Substitutions in a nanobody modelled against a bacterial nucleotidyltransferase domain protein

The target was a bacterial polymerase beta nucleotidyltransferase domain-containing protein.

Target sequence: MSSFADQRKKRLRTELDRLVERLVALYQPERVIVFGSLAHDQVGDWSDLDIAVIKQTNLPFLDRLLEVSLLVKPKVAADIVVYTPQEYKDMKQDGGSFVDEIERGRVVYDAERASVA

Starting nanobody, numbered sequentially along the chain: QVQLQESGGGLVQAGGSLRLSCAVSGITFPIDAYYWYRQAPGKQRELVAIIDSNFPIYYADSAKGRFTISRDNTKNTVYLQMDNLKPEDTAVYYCNADTEDDDYWGQGTQVTVSS

All structures were computed rather than measured, and each effect on binding reflects how a structure prediction model judged the interface.

The first design changed the binder's Ile50 to Phe, Tyr58 to Gly and Glu100 to Met, and was predicted to weaken binding. In the starting nanobody, Ile50 and Tyr58 of CDR2 had rested against target Leu26 and Ala25, respectively, while Glu100 of CDR3 made a backbone hydrogen bond to target Lys75. The variant could not be placed reliably on the target, and no single substitution could be blamed.

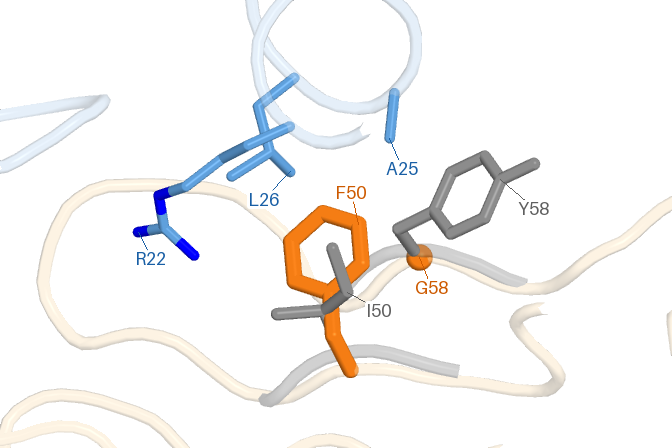
Ile50 to Phe and Tyr58 to Gly are laid onto the earlier pose near target Arg22, Ala25 and Leu26, with old side chains gray, new ones orange and target residues blue. In every panel, a dashed line is a polar contact in that particular model; the discussion ignores those that don't recur across predictions.

Changing Tyr58 to Leu alone also made the modelled interaction weaker than that of the starting nanobody, and left the binding position uncertain. Because leucine is hydrophobic too, the loss suggested that a flat ring suited the helix surface at the target's small Ala25 better than a branched side chain.

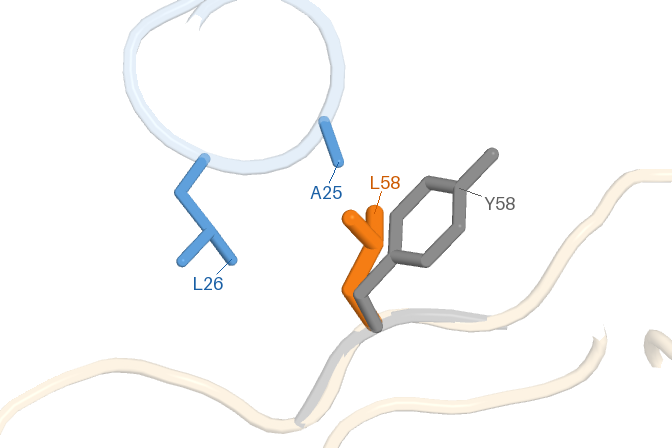
Tyr58 to Leu is superimposed on the earlier pose beside target Ala25 and Leu26.

Next, Asp52 to Tyr in CDR2 was predicted to weaken binding. The aspartate had formed salt bridges with target Arg22 and Lys73. A bulky, neutral ring cannot supply that charge pairing, which may explain why no dependable complex emerged.

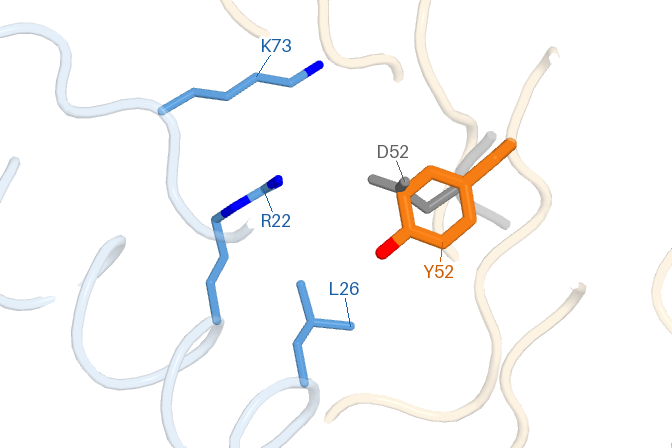
Asp52 to Tyr is shown with target Arg22, Leu26 and Lys73.

With Phe55 to Ile, also in CDR2, the modelled interaction got weaker. The phenylalanine had lain against target Leu71, whereas the variant had no well-defined placement. Isoleucine branches close to the backbone and may have fitted this loop position poorly.

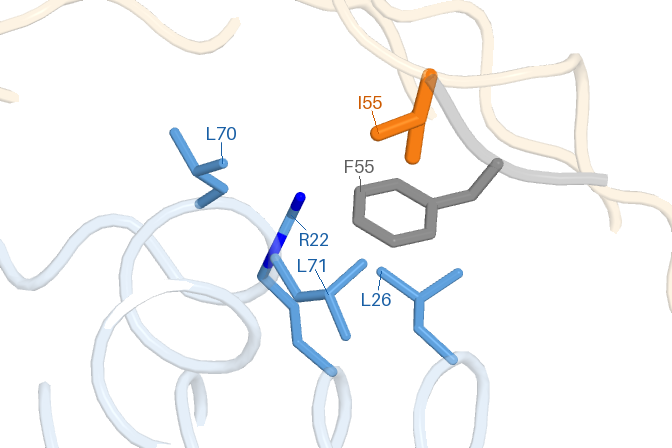
Phe55 to Ile appears among target Arg22, Leu26, Leu70 and Leu71.

Combining Asp32 to Asn in CDR1 with Tyr58 to Phe left predicted binding about the same, so the starting nanobody remained the running best. Phe58 still covered target Ala25, suggesting that the tyrosine hydroxyl was dispensable. Asn32 only grazed target Lys73, where aspartate had made a salt bridge, and binder Glu100 lost its backbone hydrogen bond to target Lys75, without an evident net cost.

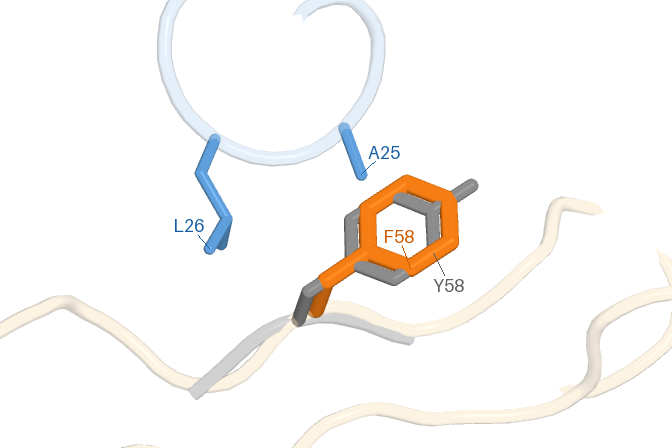
Tyr58 to Phe is shown beside target Ala25 and Leu26.

The pair Asp52 to Gln and Pro56 to Ala was predicted to weaken binding. Glutamine retained polarity but removed the charge that had paired with target Arg22 and Lys73. Binder Pro56 had only brushed target Leu26, though its ring may have shaped CDR2. Either change could have accounted for the poorly defined complex.

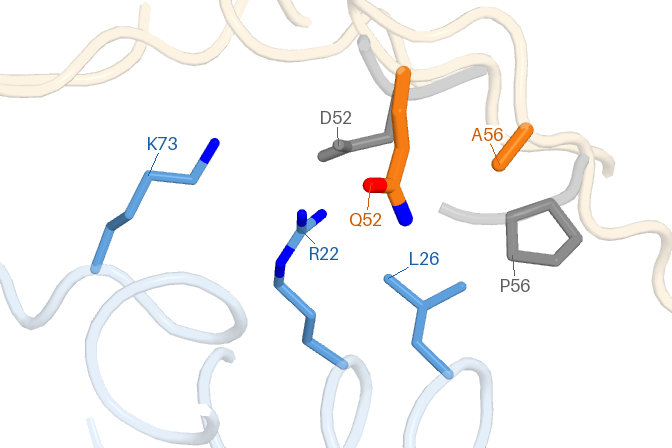
Asp52 to Gln and Pro56 to Ala are overlaid on the earlier pose with target Arg22, Leu26 and Lys73.

Substituting Asp52 to Trp likewise weakened the modelled interaction, and the starting nanobody was kept. A large neutral ring replaced the salt-bridge partner of target Arg22 and Lys73, and the binder's placement became unreliable. Lost negative charge was the simplest explanation shared with the tyrosine and glutamine designs.

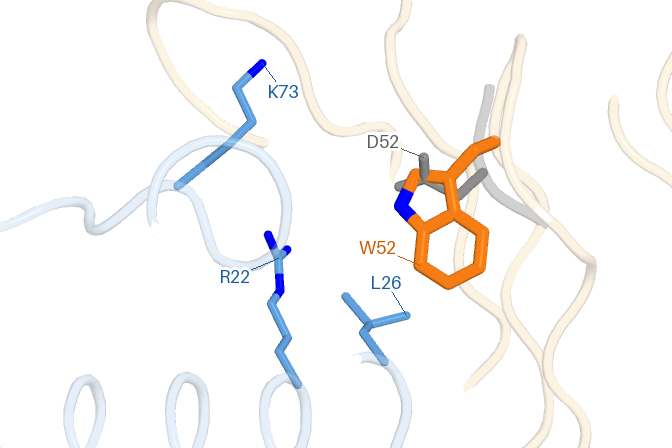
Asp52 to Trp is drawn with target Arg22, Leu26 and Lys73.

In CDR3, Asp103 to Gln was predicted to strengthen binding greatly, and this design became the running best. The aspartate had made only glancing contact with target Arg18 and Lys75, whereas glutamine settled against Arg18. Target Arg11 gained a backbone hydrogen bond with binder Asp101 and a salt bridge with binder Asp102, while binder Glu100 lost its backbone bond to target Lys75. A longer, neutral side chain may have let this very acidic loop sit more favorably.

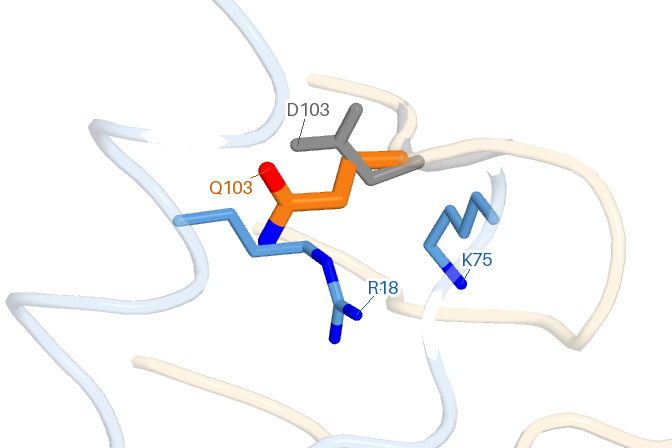
Asp103 to Gln is shown near target Arg18 and Lys75, with the old binder laid onto the new pose.

On that background, Glu100 to Pro together with Gln103 to Asp made the modelled interaction weaker and was not kept. Position 100 skimmed target Lys75 both before and after, but position 103 gave up its close contact with target Arg18. The binder's framework Leu47 also came away from target Glu21, although binder Asp52 gained a salt bridge with target Lys73. Given the preceding design, the return to aspartate was the likelier cause.

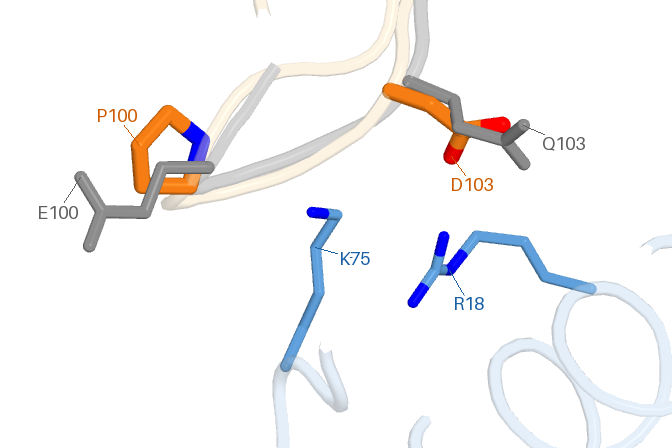
Gln103 to Asp and Glu100 to Pro appear with target Arg18 and Lys75.

Pairing Asn54 to Ile in CDR2 with Glu100 to Pro made the modelled interaction stronger, and both substitutions were carried forward. Ile54 lightly touched target Lys73, where asparagine had had no consistent partner, and position 100 stayed in marginal contact with target Lys75. These contacts did not explain the gain. An effect on loop shape was possible, but neither substitution was tested alone.

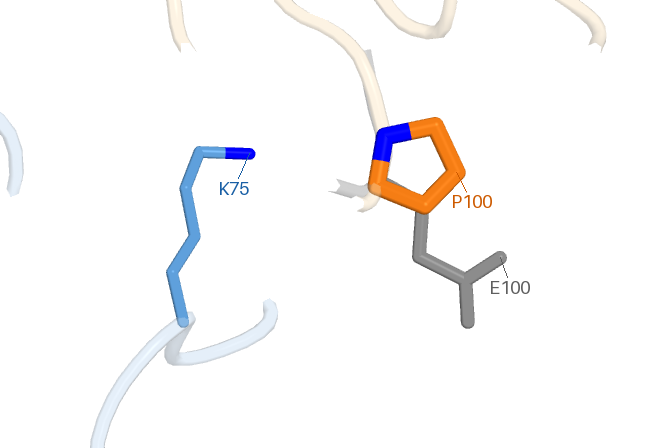
Glu100 to Pro is shown next to target Lys75.

Ala33 to Glu in CDR1 was predicted to weaken binding sharply. The alanine had sat at the edge of target Arg22, yet an opposite charge there yielded no credible complex. The position may have lacked room for a larger side chain.

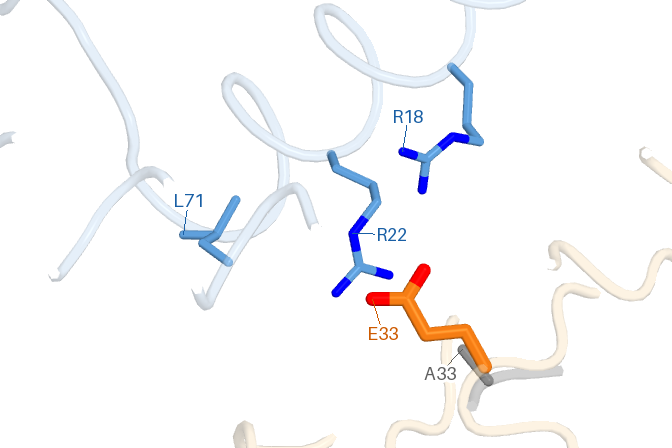
Ala33 to Glu is placed on the earlier pose among target Arg18, Arg22 and Leu71.

When Asp52 to His was combined with Thr99 to Arg in CDR3, the modelled interaction became much weaker. Asp52 had paired with target Arg22, and Thr99 had made a backbone hydrogen bond to target Lys75. Removing an acid and adding a positive charge both plausibly clashed with this basic surface, but the variant's pose was too uncertain to interpret.

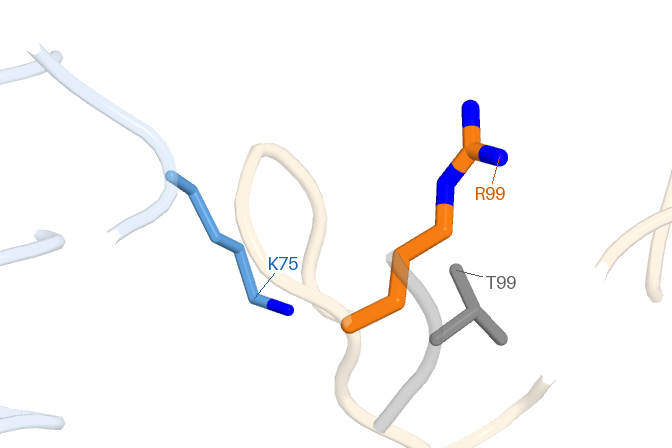
Thr99 to Arg is laid onto the earlier pose beside target Lys75.

A design carrying Ala33 to Pro and Asp101 to Ser was also predicted to weaken binding greatly. The original residues had provided a light touch on target Arg22 and a backbone hydrogen bond to target Arg11, respectively, and no trustworthy arrangement was found without them. Proline may have distorted CDR1, or serine may have altered CDR3; the two effects were not separated.

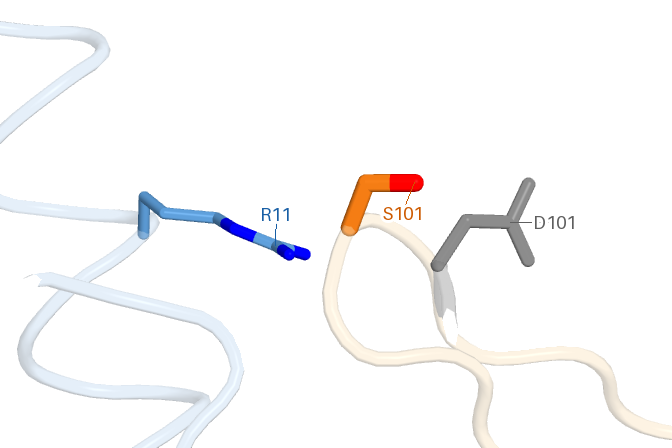
Asp101 to Ser is superimposed on the earlier pose near target Arg11.

Gln103 to Asp, this time alone, made the modelled interaction much weaker than in the running best. Glutamine had lain along target Arg18, and with aspartate the binder had no clear position. This supported the inference that side-chain fit mattered more at position 103 than a charge opposite to the arginine's.

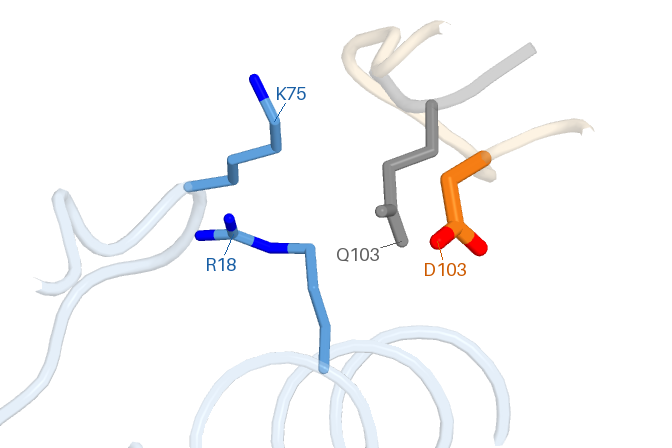
Gln103 to Asp is drawn with target Arg18 and Lys75.

At the neighboring position, Asp102 to Thr left predicted binding essentially unchanged and was not adopted. The salt bridge to target Arg11 disappeared, and threonine made only faint contact with target Lys75. That bridge therefore seemed to contribute little.

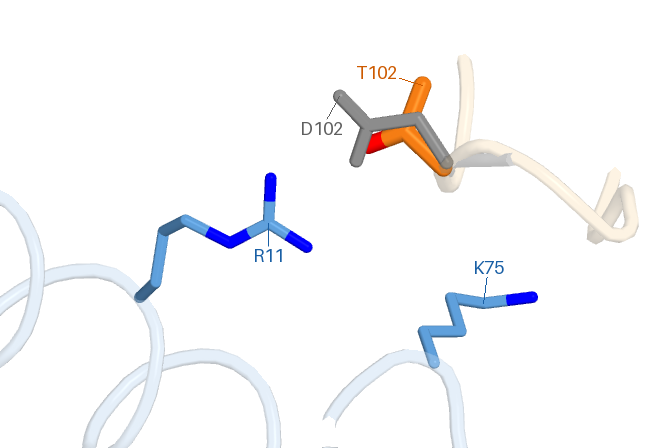
Asp102 to Thr appears with target Arg11 and Lys75.

Together, Phe29 to Leu, Phe55 to Gly and Tyr58 to Phe were predicted to strengthen binding, giving a new running best. Position 29 in CDR1 had no persistent target contact in either form, and Phe58 kept a ring on target Ala25. Gly55 gave up the phenylalanine's contacts with target Leu70 and Leu71, but binder Pro56 now rested on target Leu26. Binder Asp32 lost its salt bridge to target Lys73. Glycine, unlike the earlier isoleucine, may have let CDR2 bend to seat the proline, although no one substitution could be credited.

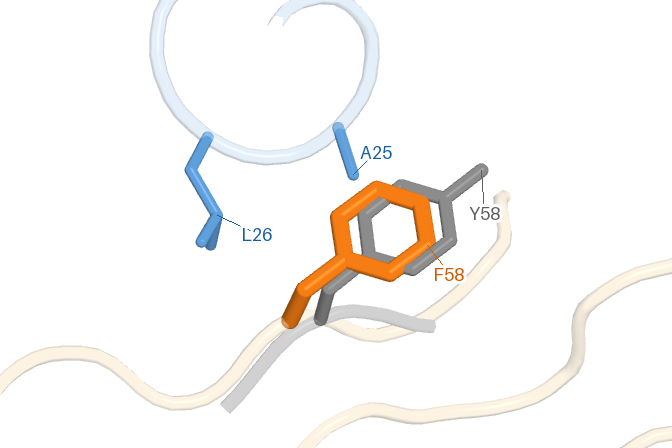
Tyr58 to Phe is shown against target Ala25 and Leu26.

With Pro56 to Leu and Pro100 to Trp, the modelled interaction got much weaker. Pro56 had nestled against target Leu26 and Leu71, whereas leucine only grazed Leu71. Trp100, like proline, scarcely reached target Lys75. Binder Tyr35 no longer lay against target Arg22, and new salt bridges, from binder Asp32 to target Arg22 and Lys73 and from binder Asp98 to target Arg22, did not compensate. Lost packing was a plausible cause, though either substitution could have contributed.

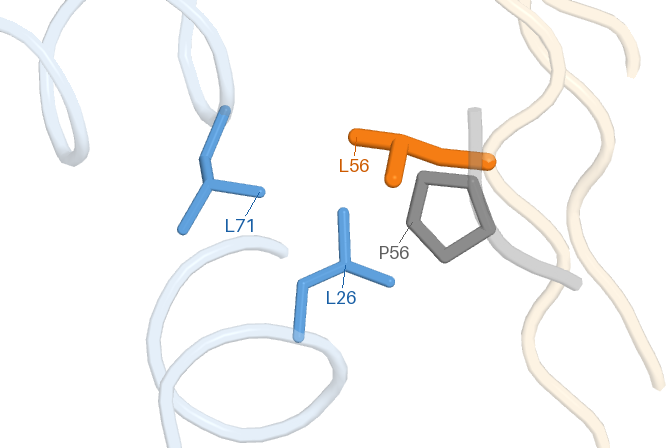
Pro56 to Leu is drawn with target Leu26 and Leu71.

Phe58 to Ile was predicted to weaken binding by a large margin. The ring had covered target Ala25, and without it the complex could not be modelled with confidence. As with leucine earlier, hydrophobicity alone appeared insufficient at this position.

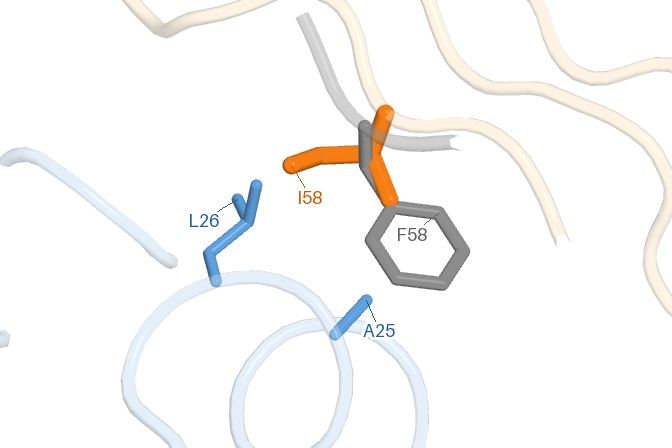
Phe58 to Ile is shown beside target Ala25 and Leu26.

The best design overall carried Phe29 to Leu, Asn54 to Ile, Phe55 to Gly, Tyr58 to Phe, Glu100 to Pro and Asp103 to Gln. Its interface was modelled with confidence, and its predicted binding was much stronger than that of the starting nanobody.

Final sequence: QVQLQESGGGLVQAGGSLRLSCAVSGITLPIDAYYWYRQAPGKQRELVAIIDSIGPIFYADSAKGRFTISRDNTKNTVYLQMDNLKPEDTAVYYCNADTPDDQYWGQGTQVTVSS

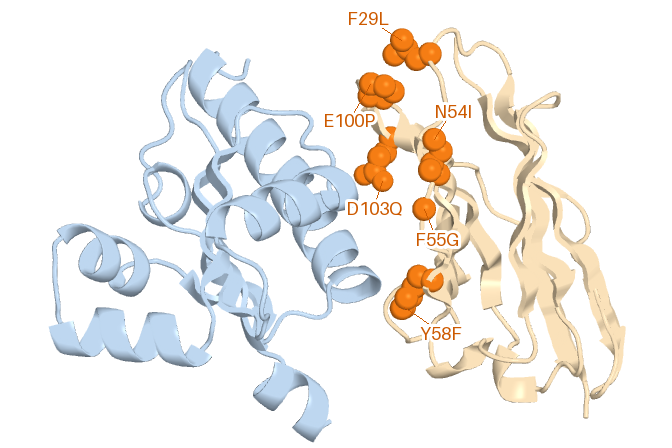
The whole final complex is shown with the target pale blue, the binder pale orange and the side chains that differ from the start as orange spheres.

Overall, the predictions favored a binder that met the target's basic residues with selectively placed acids and its nonpolar helical surface with closely fitting rings. Binder Asp52 paired with target Arg22, and every design that replaced it fared worse. The preferred packing came from proline at binder position 56 against target Leu26 and Leu71, phenylalanine or tyrosine at 58 against target Ala25, and glutamine at 103 against target Arg18, the clearest single gain.

The remaining interface came from binder residues never varied alone. Asp98 formed salt bridges with target Arg18 and Lys75, and Thr99 made a backbone hydrogen bond to that lysine. Tyr35 and Tyr37 lay against and hydrogen-bonded to target Arg22 and Glu21, respectively, with binder Leu47 also contacting that glutamate. The predictions argued against neutral replacements at binder position 52, branched aliphatic side chains at 58, isoleucine at 55, glutamate at 33 and aspartate at 103. Even on this positively charged surface, they favored an acid only where it appeared to fit.